Student: A phenylalanine sits in a loop of this target, a bacterial DUF960 domain-containing protein. How does the nanobody meet it and its surroundings?

The target sequence is MEQTSRSLFPLVNIWLDETPTSFTHAFLERLDYEWMIEIVNPYPIPIMETKEFILNISIEQADGMTFSSIPIESYNIEVGNEFTIYRFHMYPPA

The starting nanobody is EVQLVESGGGLVQPGGSLRLSCAASGFTFSMNTMSWVRQAPGKGLEWVATIKQDGSDKDYVDSVQGRFTISRDNAKKSLYLQMNSLRAEDTAVYYCARYEIRYIDHSHKSLKRGQGTLVTVSS

Folding the sequences together gives this model.
Amino acid sequence: MEQTSRSLFPLVNIWLDETPTSFTHAFLERLDYEWMIEIVNPYPIPIMETKEFILNISIEQADGMTFSSIPIESYNIEVGNEFTIYRFHMYPPA
Amino acid sequence: EVQLVESGGGLVQPGGSLRLSCAASGFTFSMNTMSWVRQAPGKGLEWVATIKQDGSDKDYVDSVQGRFTISRDNAKKSLYLQMNSLRAEDTAVYYCARYEIRYIDHSHKSLKRGQGTLVTVSS
């Protein structure tokens, strides 16, 4: 495992606003003052008519470490023909 | 620079009322949908209410429907939340938030919020 980037942590479970979310691949990248989570083909996406923004993300890393209800600062959506990529940005949890 | 400053929080008994205010600057307030979000101790963020640009459309989370009223004064660049019939479960830090309108071809979303104002509902 030591050849994998130390700043990248594969994810095995994700919850968007407490909704369990399936995905093809996902990882957490930890930077000094920012975390980024990339998720390929997340489903379902908990967007409602009255709430058009995903507010929190919970994750479980492949090594078993978990983080619950991390507030999201912003996110980008990249849509391809057969895939969708979400990239979430947040402050490191306290 | 965009600034949102919340005020009006405090300690109140169950059944009481509070009125929260938010002073906005650094953006065209009247062209923006605005929201209140809250964070209970040790919890994530919860969306509370949203109001469209001209004040004509208002939406609320089910748990506050009928008790809270969101409003805005575009001339004063201010957002308000009237909270009636308060319950212990309403205890949280309340944030004024600028909620971006989704555009079909816009791939980026962000939530700008202030420092928050604490509401404690306790006997």

Tutor: That is the target's F53, touched by Y99, K109 and L111 of the binder's CDR3 loop. Binder residues 107, 109 and 111 also form backbone hydrogen bonds along a target strand, with I77, Y75 and E73 respectively. Numbering is sequential along each chain and follows no antibody scheme. All structures here are models, and every effect on binding is a computed estimate that no experiment has checked.

Student: What does the first trial, H to Y at position 108 of the binder's CDR3, do?

Tutor: Predicted affinity is about the same, so the start remains the incumbent, the best design so far. Histidine hydrogen-bonds to the target's N76. Tyrosine gives up that bond but rests against both S74 and N76, which may be an even trade.

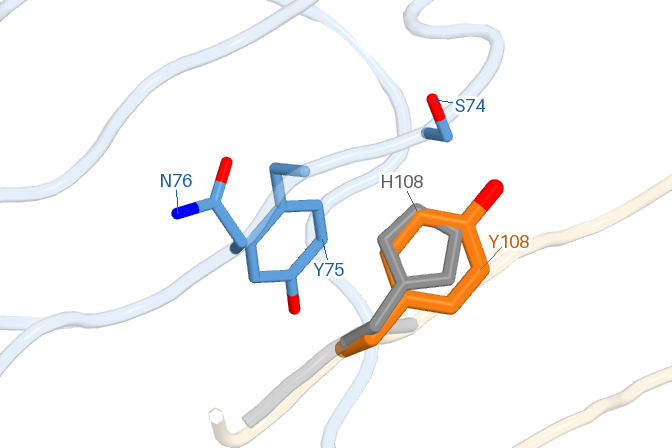
H to Y at position 108, with the old side chain gray, the new one orange, and target S74, Y75 and N76 blue. Only one of the repeated predictions is pictured each time, with dashes for its possible hydrogen bonds; only those that persist from model to model count as bonds in the text.

Student: And Y to F at position 99, also in CDR3?

Tutor: Computed binding goes up, and this becomes the incumbent. Tyrosine touches target E52 and F53, whereas phenylalanine lies against F53 and L55. Dropping the hydroxyl probably suits those nonpolar neighbors. Binder K109 also gains a hydrogen bond to the E52 backbone.

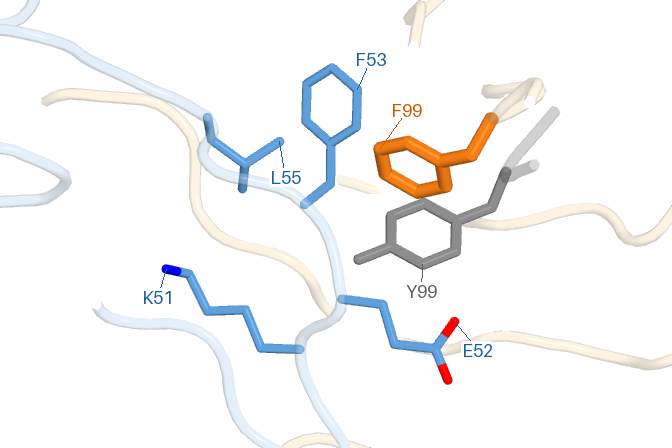
Y to F at position 99, beside target K51, E52, F53 and L55.

Student: What about S to I at position 107 with K to Y at position 109?

Tutor: The pair scores about level with the incumbent and is dropped. Both positions keep their backbone bonds. Tyrosine reaches target I77 but lacks lysine's bond to E52, while isoleucine loses serine's packing against I77. Gains and losses may cancel.

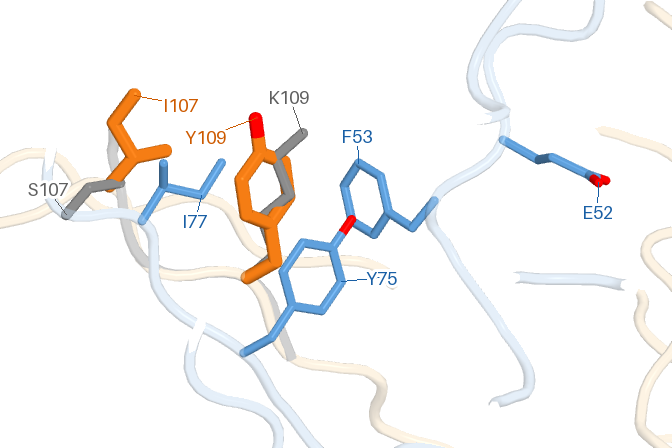
S to I at position 107 and K to Y at position 109, with target E52, F53, Y75 and I77.

Student: How does S to T at position 110 fare?

Tutor: Computed binding holds steady, and serine stays. Either residue touches the target's S74, and threonine's extra methyl group finds no new partner.

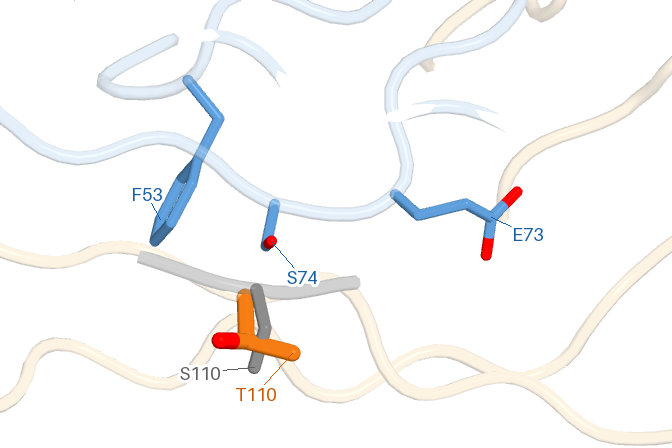
S to T at position 110, near target F53, E73 and S74.

Student: And S to K at position 110?

Tutor: Predicted affinity falls, so serine stays again. Lysine still touches target S74, but neighboring binder K109 loses its bond to the E52 backbone. A long, charged side chain may disturb its neighbor where small serine and threonine do not.

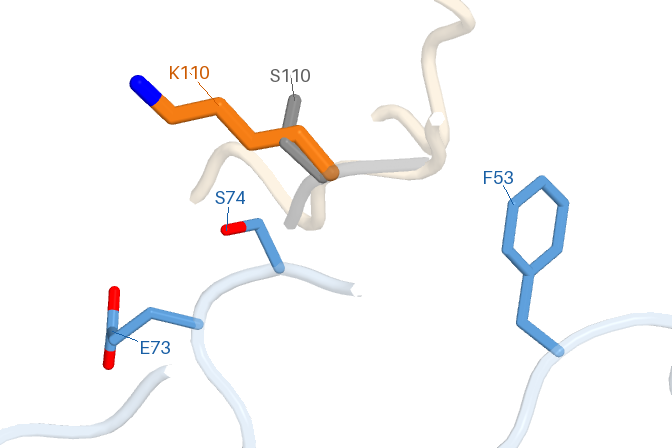
S to K at position 110, near target F53, E73 and S74.

Student: What comes of M to D at position 31, in CDR1, with S to V at position 107?

Tutor: This scores above the incumbent, and both edits carry forward. Neither residue at 31 has a lasting target contact. Valine keeps serine's backbone bond and packing with target I77, and binder framework W47 picks up contact with target K51. Valine's branched, nonpolar side chain plausibly suits strand pairing beside an isoleucine, but the trial cannot separate the edits.

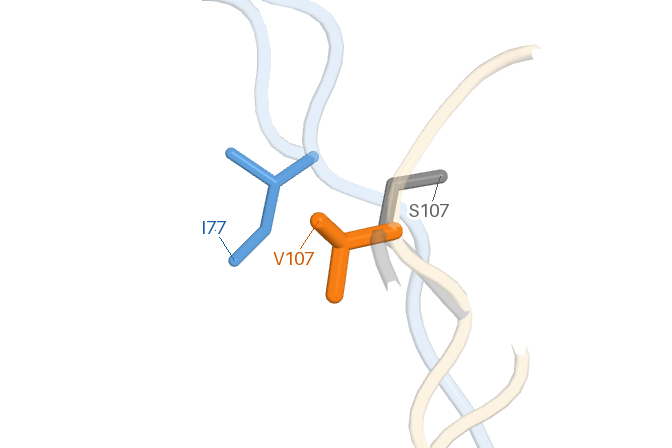
S to V at position 107, beside target I77.

Student: Does K to L at position 109 change anything?

Tutor: Predicted affinity hardly moves, and lysine is retained. Leucine preserves the contacts with target F53 and Y75, exchanging the E52 bond for a contact with I77. This suggests that lysine's hydrocarbon stem does work that leucine can also do.

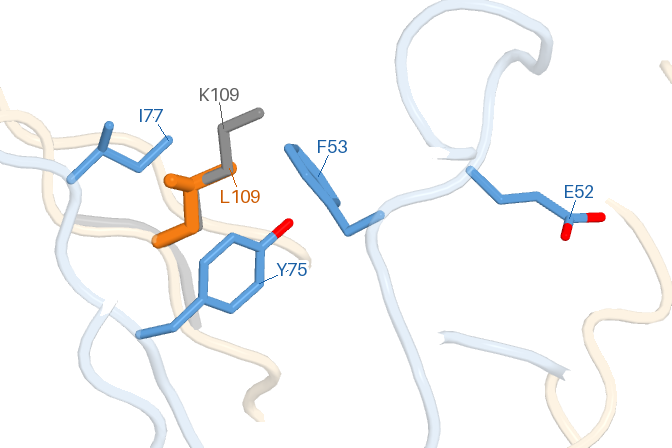
K to L at position 109, among target E52, F53, Y75 and I77.

Student: What of H to V at position 106 with H to Y at position 108?

Tutor: They roughly tie with the incumbent, and neither is kept. Valine adds target E78 to the N76 contact at 106. At 108, tyrosine leaves N76, hydrogen bond included, for S74. Binder D59, in CDR2, also loses touch with target T50, so contacts are rearranged with no evident gain.

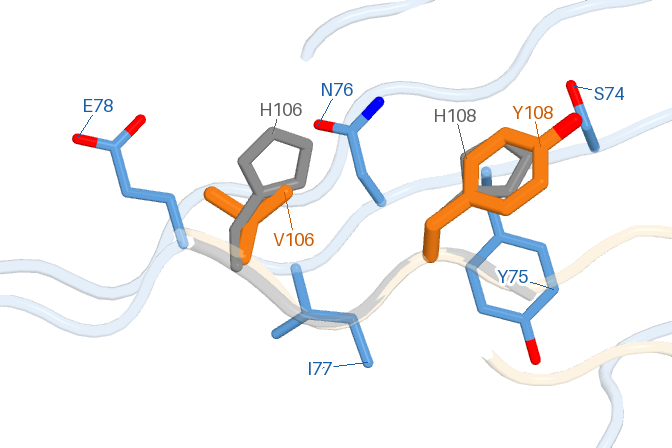
H to V at position 106 and H to Y at position 108, along target S74, Y75, N76, I77 and E78.

Student: Suppose H to T at position 106 comes with K to V at position 109?

Tutor: Computed binding is essentially unchanged, so the incumbent stands. Threonine touches target E78 in place of N76. Valine holds on to target F53 and Y75 but cannot make lysine's bond to E52, and binder D59 again parts from T50.

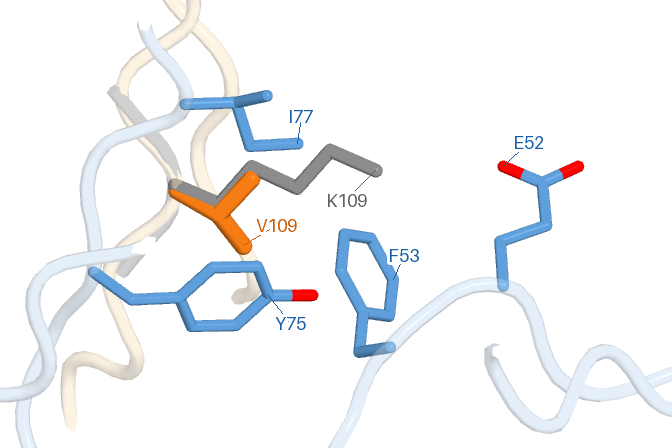
K to V at position 109, with target E52, F53, Y75 and I77.

Student: And K to Y at position 109 by itself?

Tutor: It is expected neither to help nor to hurt, and is set aside. Like leucine, tyrosine keeps target F53 and Y75, adds I77 and forfeits the E52 bond. Binder V107 meanwhile stops leaning on I77, perhaps because the side chains compete for that surface.

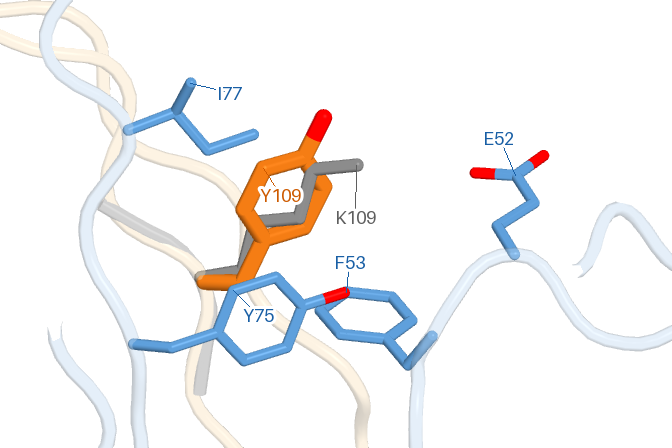
K to Y at position 109, with target E52, F53, Y75 and I77.

Student: How about H to T at position 106 with L to M at position 111?

Tutor: Predicted affinity rises, giving a new incumbent with both edits. Where histidine only touches target N76, threonine hydrogen-bonds to it and reaches E78. Methionine keeps leucine's backbone bond to target E73, and binder D59 loses its T50 contact. The new bond could contribute, but threonine makes no such bond in its earlier, neutral pairing, so neither edit can take sole credit.

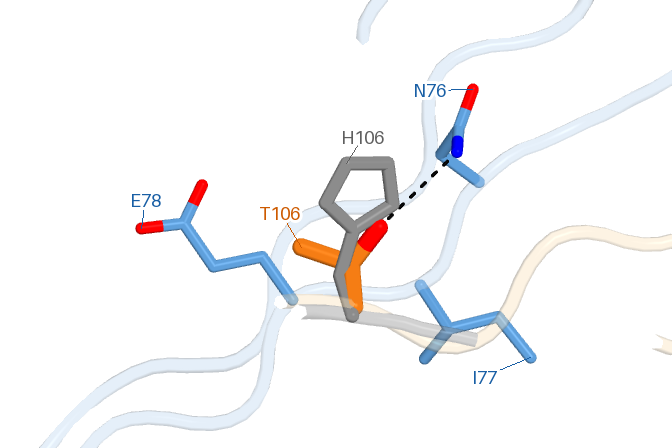
H to T at position 106, beside target N76, I77 and E78.

Student: What happens with E to M at position 100, earlier in CDR3?

Tutor: Computed binding goes down, and glutamate stays. It only grazes target F53, and methionine has no consistent contact, yet the binder shifts. The backbone of binder V107 now bonds to target V79 instead of I77, which pairs with K109. Binder T106 loses N76 and E78, while framework Q39 meets target P71. Glutamate may help position the loop indirectly.

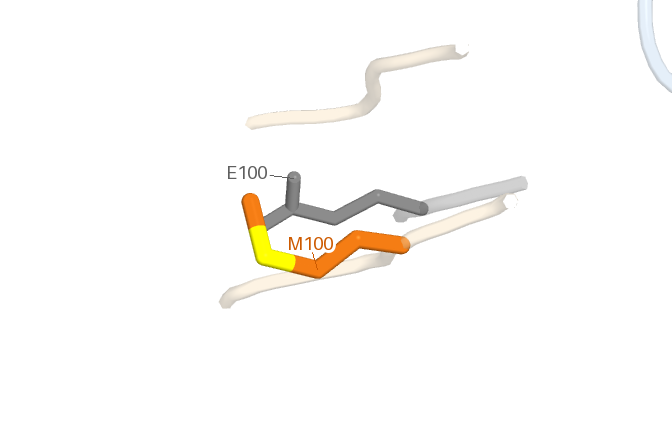
E to M at position 100, with the old binder laid onto the new pose and no target residue near enough to draw.

Student: What about I to G at position 104 with V to I at position 107?

Tutor: Predicted affinity rises sharply, and both join the incumbent. Position 104 has no stable target contact before or after, isoleucine meets target I77 as valine does, and binder T106 loses its bond to N76. The contacts do not explain so large a gain. Glycine might let the loop turn more easily, or isoleucine might fit more snugly.

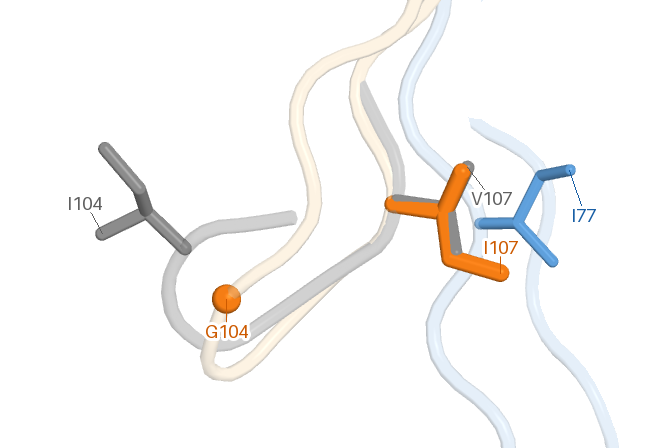
I to G at position 104 and V to I at position 107, with target I77.

Student: And I to M at position 107 with K to V at position 109?

Tutor: That combination scores below the incumbent and is discarded. Methionine retains the contacts with target I77, and valine keeps F53 and Y75 while losing the E52 bond. Valine at 109 appears in an earlier neutral pair, so flexible methionine is a suspect, though this trial does not isolate it.

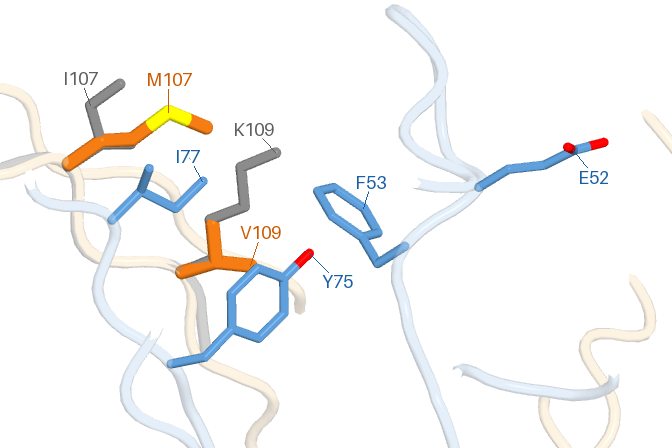
I to M at position 107 and K to V at position 109, among target E52, F53, Y75 and I77.

Student: How does T to V at position 106 do alongside K to Y at position 109?

Tutor: Together they are expected to hurt, so neither is adopted. Valine adds contact with target N76, and tyrosine again swaps the E52 bond for I77. Between them, binder I107 loses its packing with I77, H108 its bond to N76, and S110 its contact with S74. Both new residues appear in earlier neutral trials, so the cost may lie in their combination or in the altered loop.

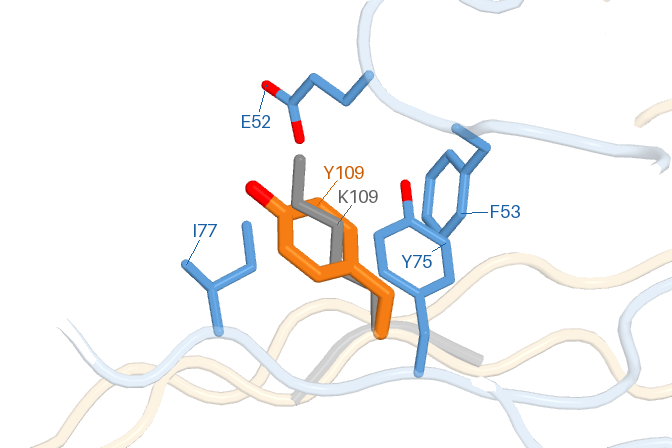
K to Y at position 109, beside target E52, F53, Y75 and I77.

Student: What follows from F to T at position 99 with Y to F at position 103?

Tutor: Computed binding goes down steeply, and the incumbent stays. Threonine touches target F53 but no longer L55, while position 103, previously without a regular partner, meets target V79. The binder moves, bringing its S35 against F53 and its V37 against F53 and L55. Its T106 leaves E78, and I107 loses I77, backbone bond and all. Removing the ring at 99 plausibly drives this, but the other edit may share the blame.

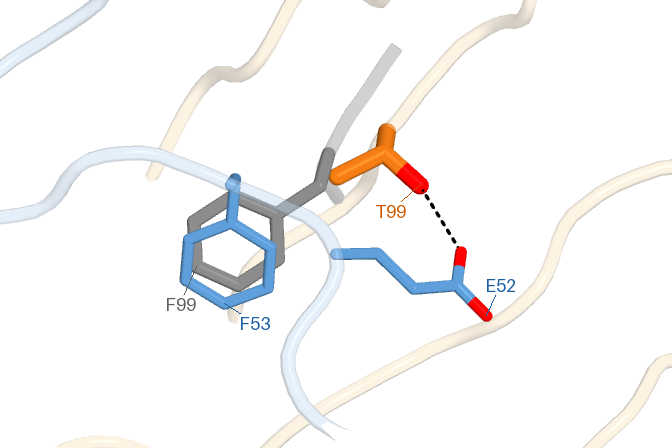
F to T at position 99, near target E52 and F53, with the old binder laid onto the new pose.

Student: And I to F at position 107?

Tutor: Predicted affinity falls, so isoleucine remains. Phenylalanine keeps both the backbone bond and the packing with target I77, leaving no lost contact to blame. A bulky ring may fit this paired strand less well than a compact, branched side chain.

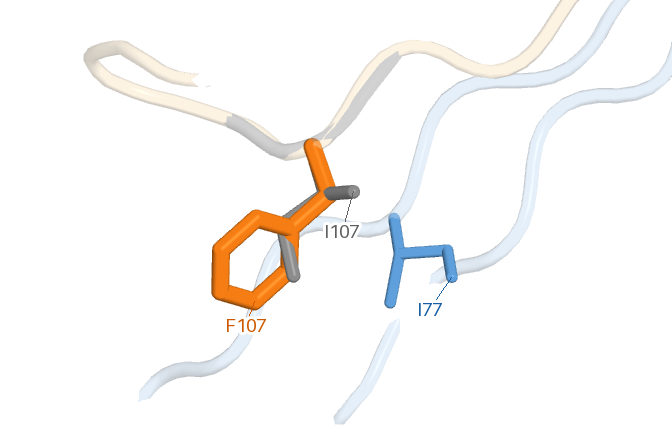
I to F at position 107, beside target I77.

Student: Which design is best overall?

Tutor: It is the incumbent carrying D31, F99, G104, T106, I107 and M111, with predicted affinity far above the start and a confidently modeled interface.

Its sequence is EVQLVESGGGLVQPGGSLRLSCAASGFTFSDNTMSWVRQAPGKGLEWVATIKQDGSDKDYVDSVQGRFTISRDNAKKSLYLQMNSLRAEDTAVYYCARFEIRYGDTIHKSMKRGQGTLVTVSS

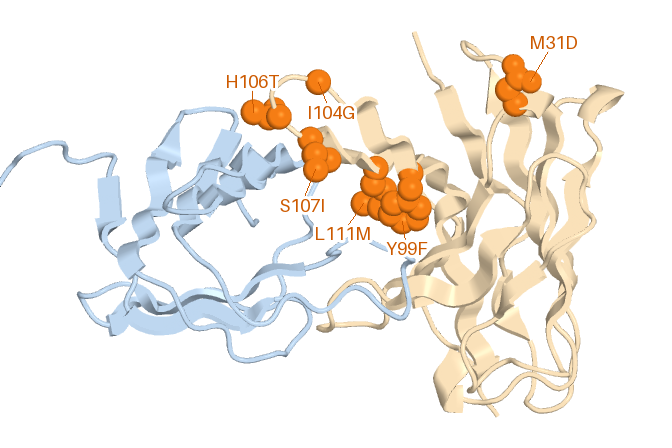
The whole final complex, with the target pale blue, the binder pale orange, and side chains that differ from the start as orange spheres.

Student: So what does this target want from a binder?

Tutor: The predictions favor a CDR3 that pairs with the target strand, through backbone bonds from binder 107, 109 and 111 to I77, Y75 and E73. They also favor a nonpolar ring at binder 99 against target F53 and L55, and a branched aliphatic residue at 107, isoleucine in the best design. Position 109 needs some hydrocarbon against target F53 and Y75. Lysine supplies it and also bonds to E52, and no replacement tried scores above it.

Small serine or threonine suits binder 110. G104, T106, M111 and D31 belong to favored pairs of edits, so their individual worth is uncertain. Around them, the final model has hydrogen bonds from binder H108 and L45 to target N76 and N56, and salt bridges from binder D59 and R113 to target K51 and E73.

The predictions argue against lysine at 110, phenylalanine at 107 and methionine at 100. Less certainly, they disfavor methionine at 107 and shrinking the ring at 99, and in the final loop they disfavor valine at 106 combined with tyrosine at 109. Both variants that shift the binder and break the bond between its residue 107 and target I77 have lower computed binding, so that pairing looks worth preserving.